Mutations in an antibody Fv directed at a pyridine nucleotide-disulphide oxidoreductase dimerisation domain

Target, an Actinomycetes protein containing this domain: MFTTPELGRVGLSETEALHAGYGIRIATMPVSAIPRARTVGQLDGAWKAVVERGTDRILGAALHGRGSSEVIAVIHMAMLGDVPYQQLRDAVITHPTMAEGLQLLFSDAFLAP

Starting Fv, heavy-chain and light-chain variable domains: VH: EVQLQQSGPGLVKPSQTLSLTCAISGDSLSSRNNNWNWIRQSPSRGLEWLGRTFVGGRIYNDYAVSVKSRITINPDTSKNQFSLQLNSVTPEDTAVYYCARTQRSRSGLLYKPKEMVWGQGTMVTVSS VL: QAVVTQPASVSGSPGQSITISCTGTSSDARLLNYISWYQQHPGKAPKLIIYEVSKRPSGISYRFSGSKSGNTASLTISGLQAEDEANYYCSSYAGKISFGGGTKVTVL

Modelled complex:
């Protein structure tokens, strides 16, 4: 039986942020990098986030994959709270969960310089 | 009323450094709404964006590829000014140089009309 | 290398409409989603007259309108007047600003 991966989106896309006059960094990560996705065998999708240079705030994200409609709420709340991406990178998020992937997404492995 | 006042020499010898300053009145250099740009114009090449500076929590600069190896833009928040330095100039750098403010979008989807504010322009000639 | 190109000149008679084109040099038409237009009279700084393809800043005459079709953006000046004689530049904006080569408008 096939499951259809969810899509969660908030804020500005890469193109929208550039047009709005922001300097940006892009984070991109395959869902297969997330331990929970591997445990349940649901590896389809990718997560993308847009980070503002000079302030480290999250400008937007698009998450495709298992649990994305729930995980996007964490990013949305971080944006409402004006929280820099480092707080998600450095948070101790419950393991194993899909939300744990936010630590990886904003790590040096997936957040481009 | 926001005004940008430029200063700096109008004649620079080849191989030297072109240096200009833009003083801001009626707005703050460190406003998170603004980008501070340098743009130049010559009869042969028209308008050319050189780069910008943004002062948030940290300084972020972005430069045109064509000049990236030679350009520096420096904000000075204590004087409410930003400067242009262009190293190793040649006669092809002869142009009218403008500073300009462009505005960034606020977070969310609401958007104020974009208005550029231009400095008065400084003619810089690169010649022996 | 130029990201957008413009004709060198366009002319028209008072009261008529003229159109200035701005064509992308790349096959990626998304570069034209955020075109701006500037008017520049001799000896003066450029003035923004259209942004985001078709939006006018406050204070810009309704005679100026912008549009886009495929890989070409257009500025239309209706009811052409002597004061419209100037250079017109399009620009694209995606992190960096790229200007077209400019179009001289002559009012006959």
């Amino acid at each position: 039986m096939f499951t259809t991966p969810e899509l969660g989106r908030v804020g500005l896309s890469e193109t929208e942020a550039l047009h709005a006059g922001y300097g940006i960094r892009i984070a991109t990560m395959p869902v297969s990098a997330i331990p929970r996705a591997r445990t349940v065998g649901q590896l389809d999708g990718a997560w993308k986030a847009v980070v503002e240079r000079g302030t480290d705030r999250i400008l937007g994200a698009a998450l495709h994959g298992r649990g994305s409609s729930e995980v996007i709420a964490v990013i949305h709340m971080a944006m409402l709270g004006d929280v820099p991406y480092q707080q998600l990178r450095d948070a101790v998020i419950t393991h194993p969960t899909m939300a744990e992937g936010l630590q990886l997404l904003f790590s040096d492995a997936f957040l481009a310089p | 009323e926001v005004q940008l006042q430029q200063s700096g020499p109008g004649l620079v010898k080849p191989s030297q450094t072109l240096s200009l300053t833009c003083a801001i009145s009626g707005d703050s250099l460190s406003s998170r709404n603004n980008n501070w740009n340098w743009i130049r114009q010559s009869p042969s090449r028209g308008l050319e964006w050189l780069g910008r500076t943004f002062v948030g929590g940290r300084i972020y600069n972005d430069y045109a590829v064509s000049v990236k190896s030679r350009i520096t833009i420096n904000p000075d928040t204590s004087k409410n000014q930003f400067s242009l330095q262009l190293n190793s100039v040649t006669p092809e750098d002869t142009a009218v140089y403008y500073c300009a403010r462009t505005q960034r979008s606020r977070s969310g989807l609401l958007y104020k009309p974009k208005e550029m504010v231009w400095g008065q322009g400084t003619m810089v000639t690169v010649s022996s | 290398q130029a990201v957008v190109t413009q004709p060198a000149s366009v002319s028209g008679s008072p009261g008529q409409s003229i159109t200035i084109s701005c064509t992308g040099t790349s096959s990626d038409a998304r570069l034209l989603n955020y075109i701006s237009w500037y008017q520049q009279h001799p000896g003066k700084a450029p003035k923004l007259i259209i942004y985001e393809v078709s939006k006018r800043p406050s204070g810009i005459s309704y005679r100026f309108s912008g549009s886009k079709s495929g890989n070409t953006a257009s500025l239309t000046i209706s009811g052409l007047q002597a004061e419209d004689e100037a250079n017109y530049y399009c620009s694209s904006y995606a992190g960096k600003i790229s200007f077209g080569g400019g179009t001289k408008v002559t009012v006959l």

The site on the target includes helical Leu18 to Ala20, the adjoining loop Gly21 to Gly23, the loop Arg53 to Arg57, and a patch around Met79, Leu80 and Asp82. Residues are numbered sequentially along each chain, not by an antibody convention. Every structure and binding outcome described here is computed rather than measured. Each round mutates the running best, initially the starting Fv, and is compared with it.

Round 1. Heavy-chain R104A replaces a CDR-H3 arginine that hydrogen-bonds to the backbone of target Gly21, packs against Gly21 and Tyr22, and forms a salt bridge with Glu52. Computed binding goes down sharply, and the mutation is discarded. The variant has no reliable pose, probably because alanine lacks both the reach and the hydrogen-bond donors of arginine.

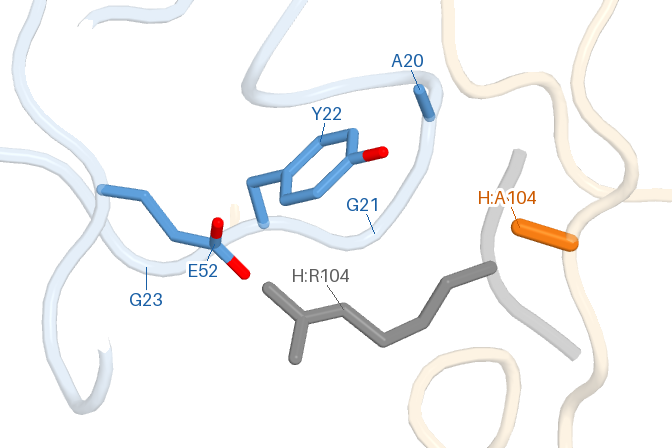
Heavy-chain R104A laid onto the earlier pose near target Gly21, Tyr22 and Glu52, with the old side chain gray, the new one orange and target residues blue. In every panel, a dashed line is a polar contact in that particular model; the text follows the consensus of the predictions, so the two can differ.

Round 2. Light-chain A94G removes the methyl group of a CDR-L3 residue that only grazes target Leu18. The change is predicted to diminish binding greatly and is not kept. No dependable pose emerges. So faint a contact hardly explains the loss, though glycine may make the loop too flexible.

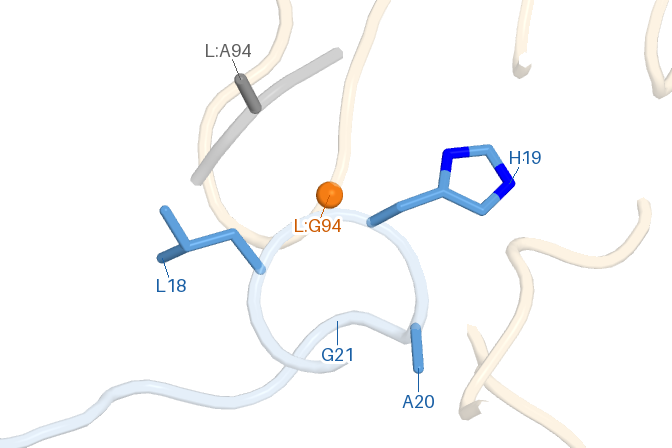
Light-chain A94G laid onto the earlier pose near target Leu18 and His19.

Round 3. Light-chain A29P and R30G alter neighboring CDR-L1 residues, neither in steady contact with the target. The modelled interface improves, and this variant becomes the running best. The new residues make no steady contact either, but heavy-chain Phe54 gains packing against target Gly54. The benefit is presumably indirect, perhaps through loop shape, and cannot be assigned to either mutation.

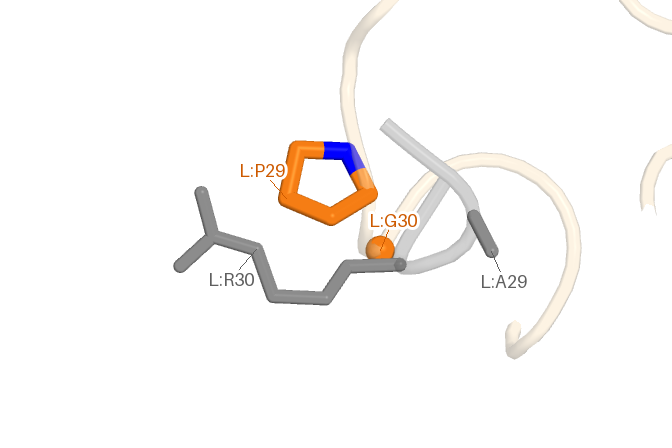
Light-chain A29P and R30G, with no target residue close enough to be drawn.

Round 4. Heavy-chain F54Y adds a hydroxyl to a CDR-H2 ring resting on target Gly54 and Thr55, while light-chain Y34N replaces a CDR-L1 ring resting on target His19. The pair is computed to be highly unfavorable and is dropped. The Fv finds no convincing placement. The hydroxyl may be hard to accommodate, or asparagine may be too small to cover the histidine.

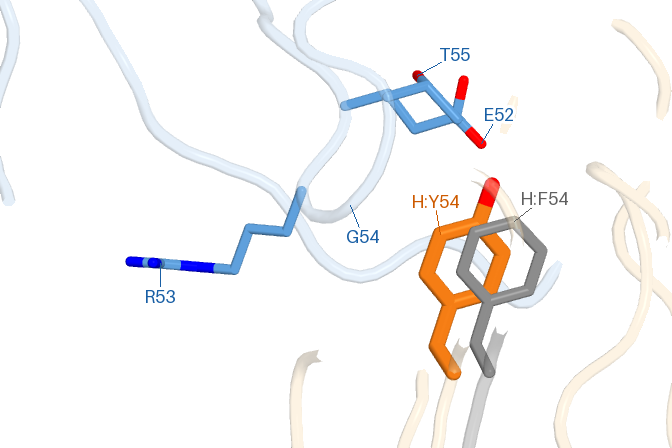
Heavy-chain F54Y laid onto the earlier pose near target Gly54 and Thr55.

Round 5. Heavy-chain S105G changes a CDR-H3 residue whose backbone hydrogen-bonds to target Ala20 and Tyr22. It comes with light-chain I35A, at a position with no steady contact. Computed binding is about the same, so the running best stands. Heavy-chain Gly105 keeps only the Ala20 bond, and light-chain Ala35 stays clear of the target. Heavy-chain Arg32 loses a salt bridge with target Asp82, and light-chain Tyr93 stops packing on target His19. The serine side chain appears dispensable, consistent with its contacts being made through backbone.

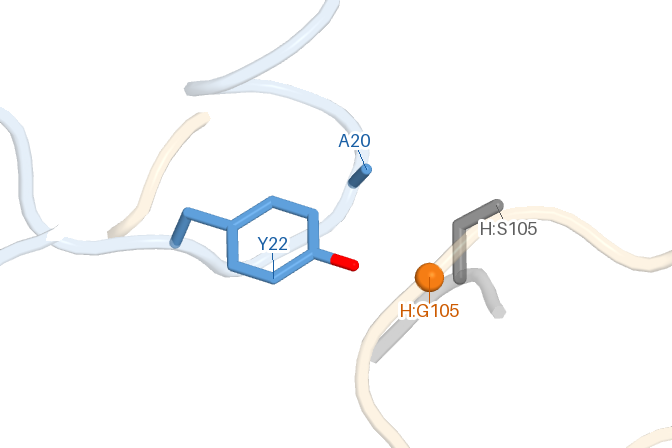
Heavy-chain S105G beside target Ala20 and Tyr22.

Round 6. Heavy-chain R58S shortens a CDR-H2 residue that has a backbone hydrogen bond with target Gly54 and a salt bridge with Asp56. Heavy-chain L109I changes a CDR-H3 residue that brushes target Leu12. Together they are predicted to boost binding, and both are carried forward. Heavy-chain Ser58 retains the backbone bond without the salt bridge, and Ile109 has no steady contact. The charge pair thus seems unnecessary, although the contacts do not explain the gain.

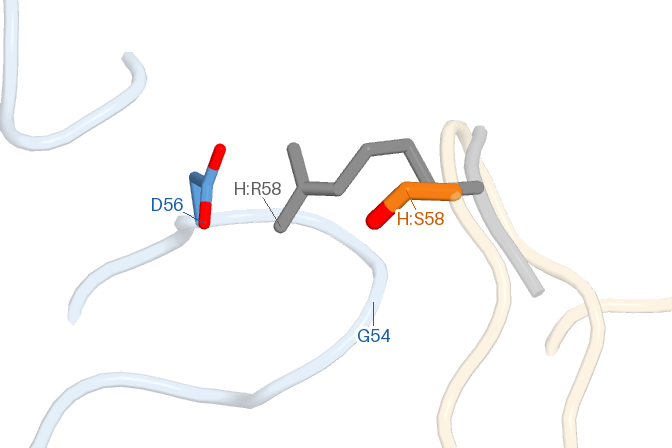
Heavy-chain R58S beside target Gly54 and Asp56.

Round 7. Heavy-chain S58L places a branched hydrophobe at the position bonded to the backbone of target Gly54. Light-chain A94K lengthens a residue lightly touching target Leu18 and His19. This combination is expected to hurt badly and is set aside. No reliable pose is found. Leucine may suit the polar target loop poorly, or lysine may crowd the helix; the two effects cannot be separated.

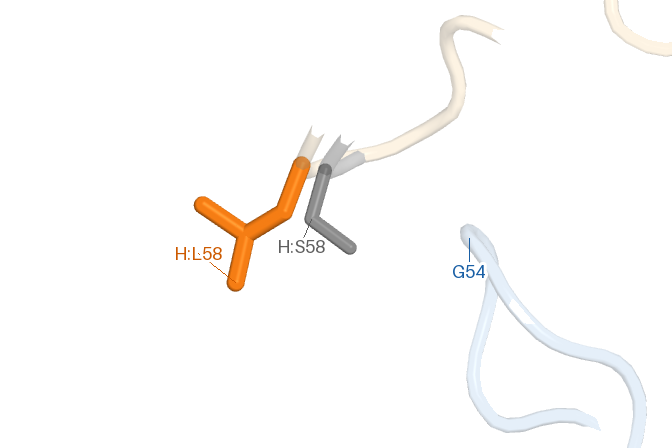
Heavy-chain S58L laid onto the earlier pose near target Gly54.

Round 8. Heavy-chain S58K returns a positive charge to the same position, where serine bonds to target Gly54 through its backbone. Light-chain G30S alters a residue at the fringe of target His19. Predicted binding is essentially unchanged, and neither is adopted. Heavy-chain Lys58 keeps the backbone bond, packs on target Gly54 and restores the salt bridge with Asp56, while light-chain Ser30 remains peripheral. The bridge again seems to add little, perhaps because water competes for the charges.

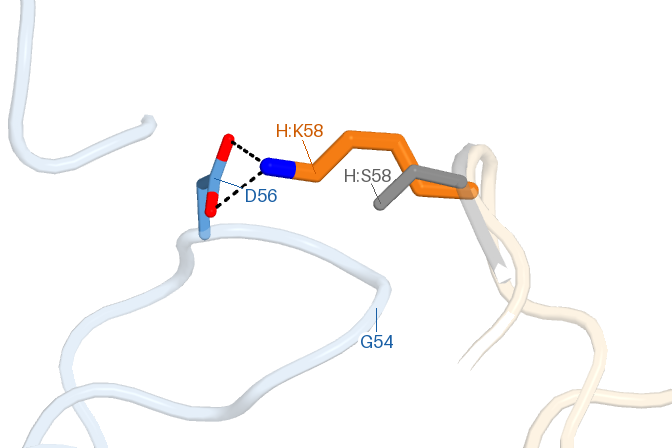
Heavy-chain S58K beside target Gly54 and Asp56.

Round 9. Heavy-chain R32H replaces a CDR-H1 arginine that packs on target Thr55, pairs with Asp82 and lies near the like-charged Arg57. Heavy-chain S105M enlarges a residue now only skimming target Ala20 and Tyr22. The modelled interface deteriorates, leaving the running best in place. Heavy-chain His32 keeps only the Thr55 packing, while Met105 packs on target Ala20 and makes backbone hydrogen bonds to Ala20 and Tyr22. Heavy-chain Arg106 now approaches target Arg57. That repulsion and the lost salt bridge may outweigh the added contacts.

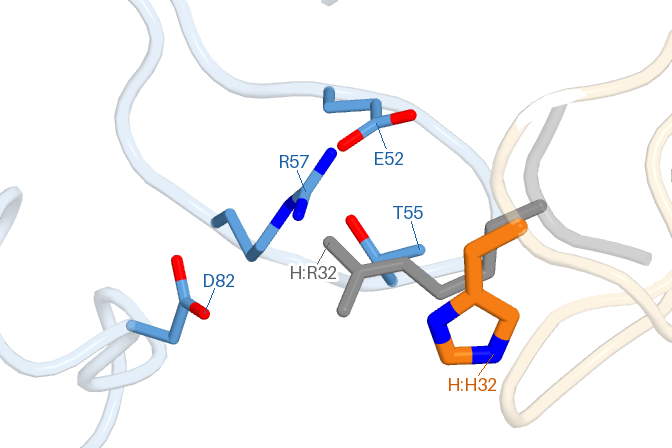
Heavy-chain R32H near target Thr55, Arg57 and Asp82.

Round 10. Heavy-chain Y60S removes a CDR-H2 ring lying against target Gly23 and Arg53. Light-chain Y93T replaces a CDR-L3 tyrosine that packs on target His19 and Gly21 and hydrogen-bonds to His19 through its own backbone. Computed binding goes down steeply, and the pair is rejected. The complex has no settled pose. Small side chains probably cannot replace the broad surface a ring offers to glycine-containing loops, though either loss could be responsible.

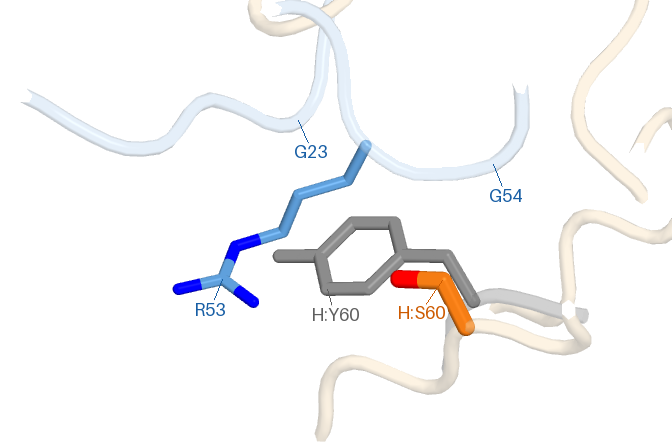
Heavy-chain Y60S laid onto the earlier pose near target Gly23 and Arg53.

Round 11. Heavy-chain G56M adds a side chain in CDR-H2 where glycine just reaches target Gly54 and Thr55. Heavy-chain R104D reverses the charge of the residue that packs on target Tyr22 and pairs with Glu52. The result is computed to be strongly unfavorable and is not retained. No trustworthy pose remains. A short acid near target Glu52 could be repelled, and methionine may also disturb the antibody loop.

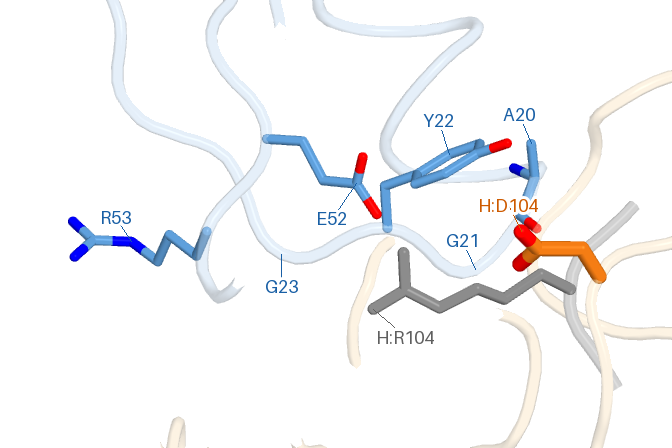
Heavy-chain R104D laid onto the earlier pose near target Tyr22 and Glu52.

Round 12. Heavy-chain R106K exchanges one basic residue for another at a CDR-H3 position in marginal contact with target Tyr22. The mutation is expected to help binding and joins the running best. Lys106 hydrogen-bonds to the backbone of target Leu80 and forms a salt bridge with Asp82, suggesting that its compact amine fits the end of this helix better than a guanidinium group. Elsewhere, heavy-chain Ile109 and Ser58 gain packing on target Met79 and Gly54, respectively, and heavy-chain Arg104 bonds to the backbone of target Ala20. Heavy-chain Arg32 and Arg104 give up their salt bridges, and Gly57 its backbone bond with target Gly54.

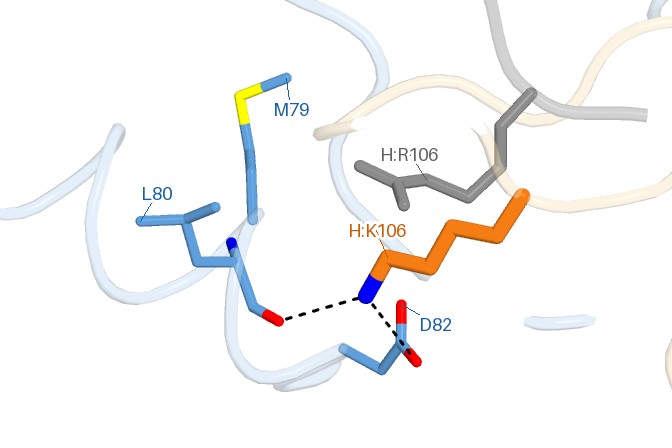
Heavy-chain R106K near target Met79, Leu80 and Asp82, with the old binder laid onto the new pose.

Round 13. Light-chain L31T changes a CDR-L1 residue that grazes target His19, and light-chain G95Q replaces a CDR-L3 glycine sharing a backbone hydrogen bond with target Leu18. The pair is predicted to diminish binding severely and is discarded. The variant cannot be placed with confidence. The close backbone approach may depend on glycine, but a contribution from the threonine is not excluded.

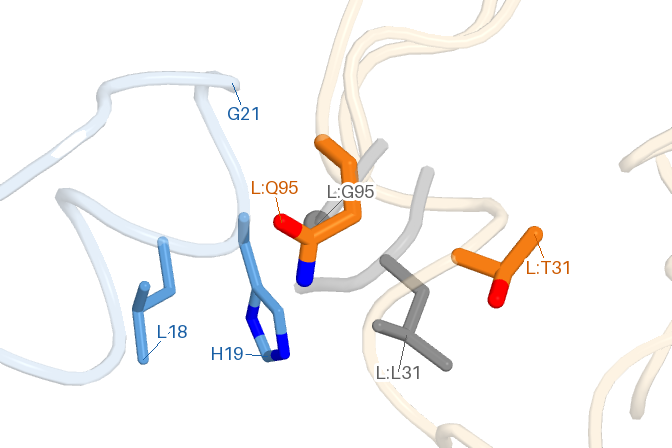
Light-chain G95Q and L31T near target Leu18, His19 and Gly21.

Round 14. Heavy-chain R104N shortens the residue that bonds to the backbone of target Ala20 and packs on Tyr22. Light-chain Y93V alters one that shares a backbone hydrogen bond with target Gly21. Computed binding goes down by a wide margin, so both are dropped. There is no reliable pose. As in rounds 1 and 11, a shorter replacement for heavy-chain Arg104 probably lacks reach, although valine may also distort CDR-L3.

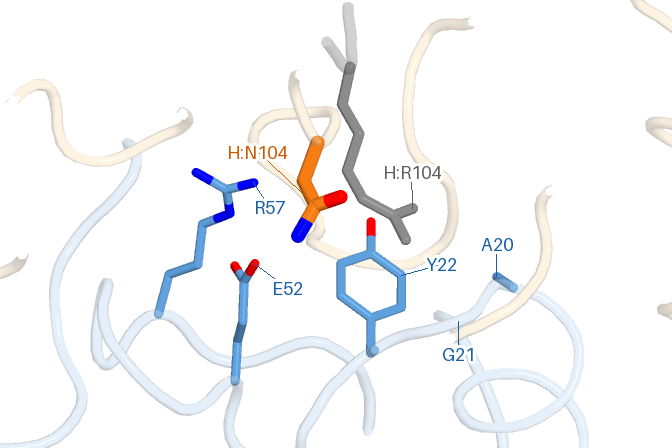
Heavy-chain R104N laid onto the earlier pose near target Ala20 and Tyr22.

Round 15. Light-chain A94Y enlarges a residue that now packs on target His19 and shares a backbone hydrogen bond with it. The modelled interface deteriorates greatly, and the running best is unchanged. Tyr94 still packs on the histidine, but the backbone bond breaks and the pose shifts. Light-chain Asp28 gains packing on target His19, and heavy-chain Arg104 regains its salt bridge with target Glu52. However, heavy-chain Arg104 and Lys106 lose their bonds to the target backbone, and Ser58 loses its packing. Taken with round 2, this suggests that alanine steadies the loop without crowding the target.

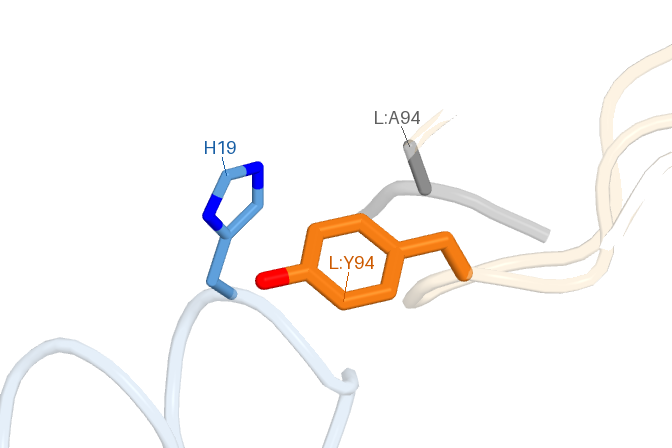
Light-chain A94Y beside target His19, with the old binder laid onto the new pose.

Round 16. Heavy-chain G57N adds an amide side chain to a CDR-H2 residue in faint contact with target Gly54. It is expected to hurt binding and is not kept. Asn57 hydrogen-bonds to the backbones of target Gly54 and Thr55 and packs on Thr55. Meanwhile, heavy-chain Ser58 loses its packing, and light-chain Tyr93 and Ala94 lose their backbone bonds with target Gly21 and His19. The local gain seems to come at the expense of the fit of CDR-L3.

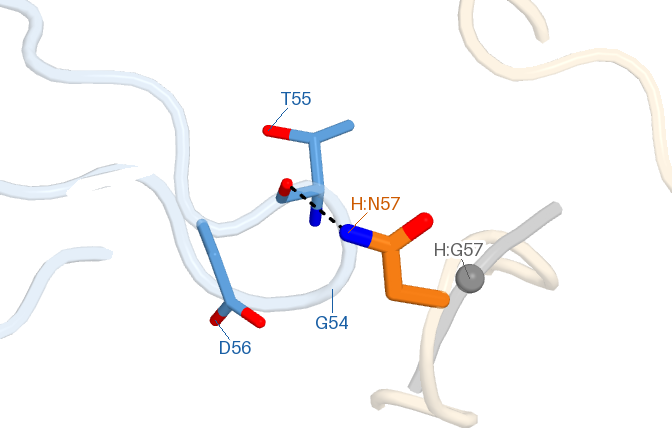
Heavy-chain G57N beside target Gly54, Thr55 and Asp56.

The overall best is the round 12 design, carrying heavy-chain R58S, R106K and L109I and light-chain A29P and R30G. It is predicted to bind far better than the starting Fv, with moderate confidence in the modelled interface.

Final Fv: VH: EVQLQQSGPGLVKPSQTLSLTCAISGDSLSSRNNNWNWIRQSPSRGLEWLGRTFVGGSIYNDYAVSVKSRITINPDTSKNQFSLQLNSVTPEDTAVYYCARTQRSKSGILYKPKEMVWGQGTMVTVSS VL: QAVVTQPASVSGSPGQSITISCTGTSSDPGLLNYISWYQQHPGKAPKLIIYEVSKRPSGISYRFSGSKSGNTASLTISGLQAEDEANYYCSSYAGKISFGGGTKVTVL

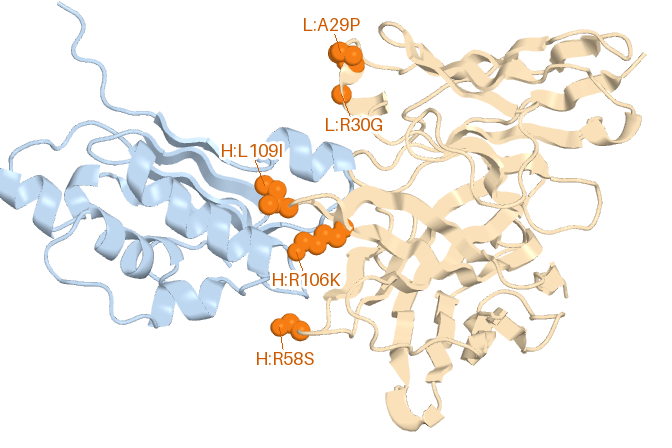
The final complex, with the target pale blue, the binder pale orange and side chains that differ from the start as orange spheres.

The predictions favor a binder that engages the exposed backbone of target Leu18 to Gly21. Light-chain Tyr93, Ala94 and Gly95 do so through their own backbone, with alanine preferred at 94 over glycine or tyrosine. Heavy-chain 104 favors a long hydrogen-bond donor, arginine, that can also lie against target Tyr22. Heavy-chain 106 favors lysine, reaching target Leu80 and Asp82, while the hydrophobic heavy-chain Ile109 covers target Met79 and Leu80. Heavy-chain 58 bonds to target Gly54 through its backbone, and serine suffices. The rings of heavy-chain Phe54 and Tyr60 and light-chain Tyr34 and Tyr93 appear worth keeping, as do heavy-chain Gly56 and light-chain Gly95, although each was changed only alongside another mutation. The predictions argue against shortening heavy-chain Arg104, adding bulk at light-chain 94 or heavy-chain 57, and gaining local contacts at the cost of backbone hydrogen bonds elsewhere.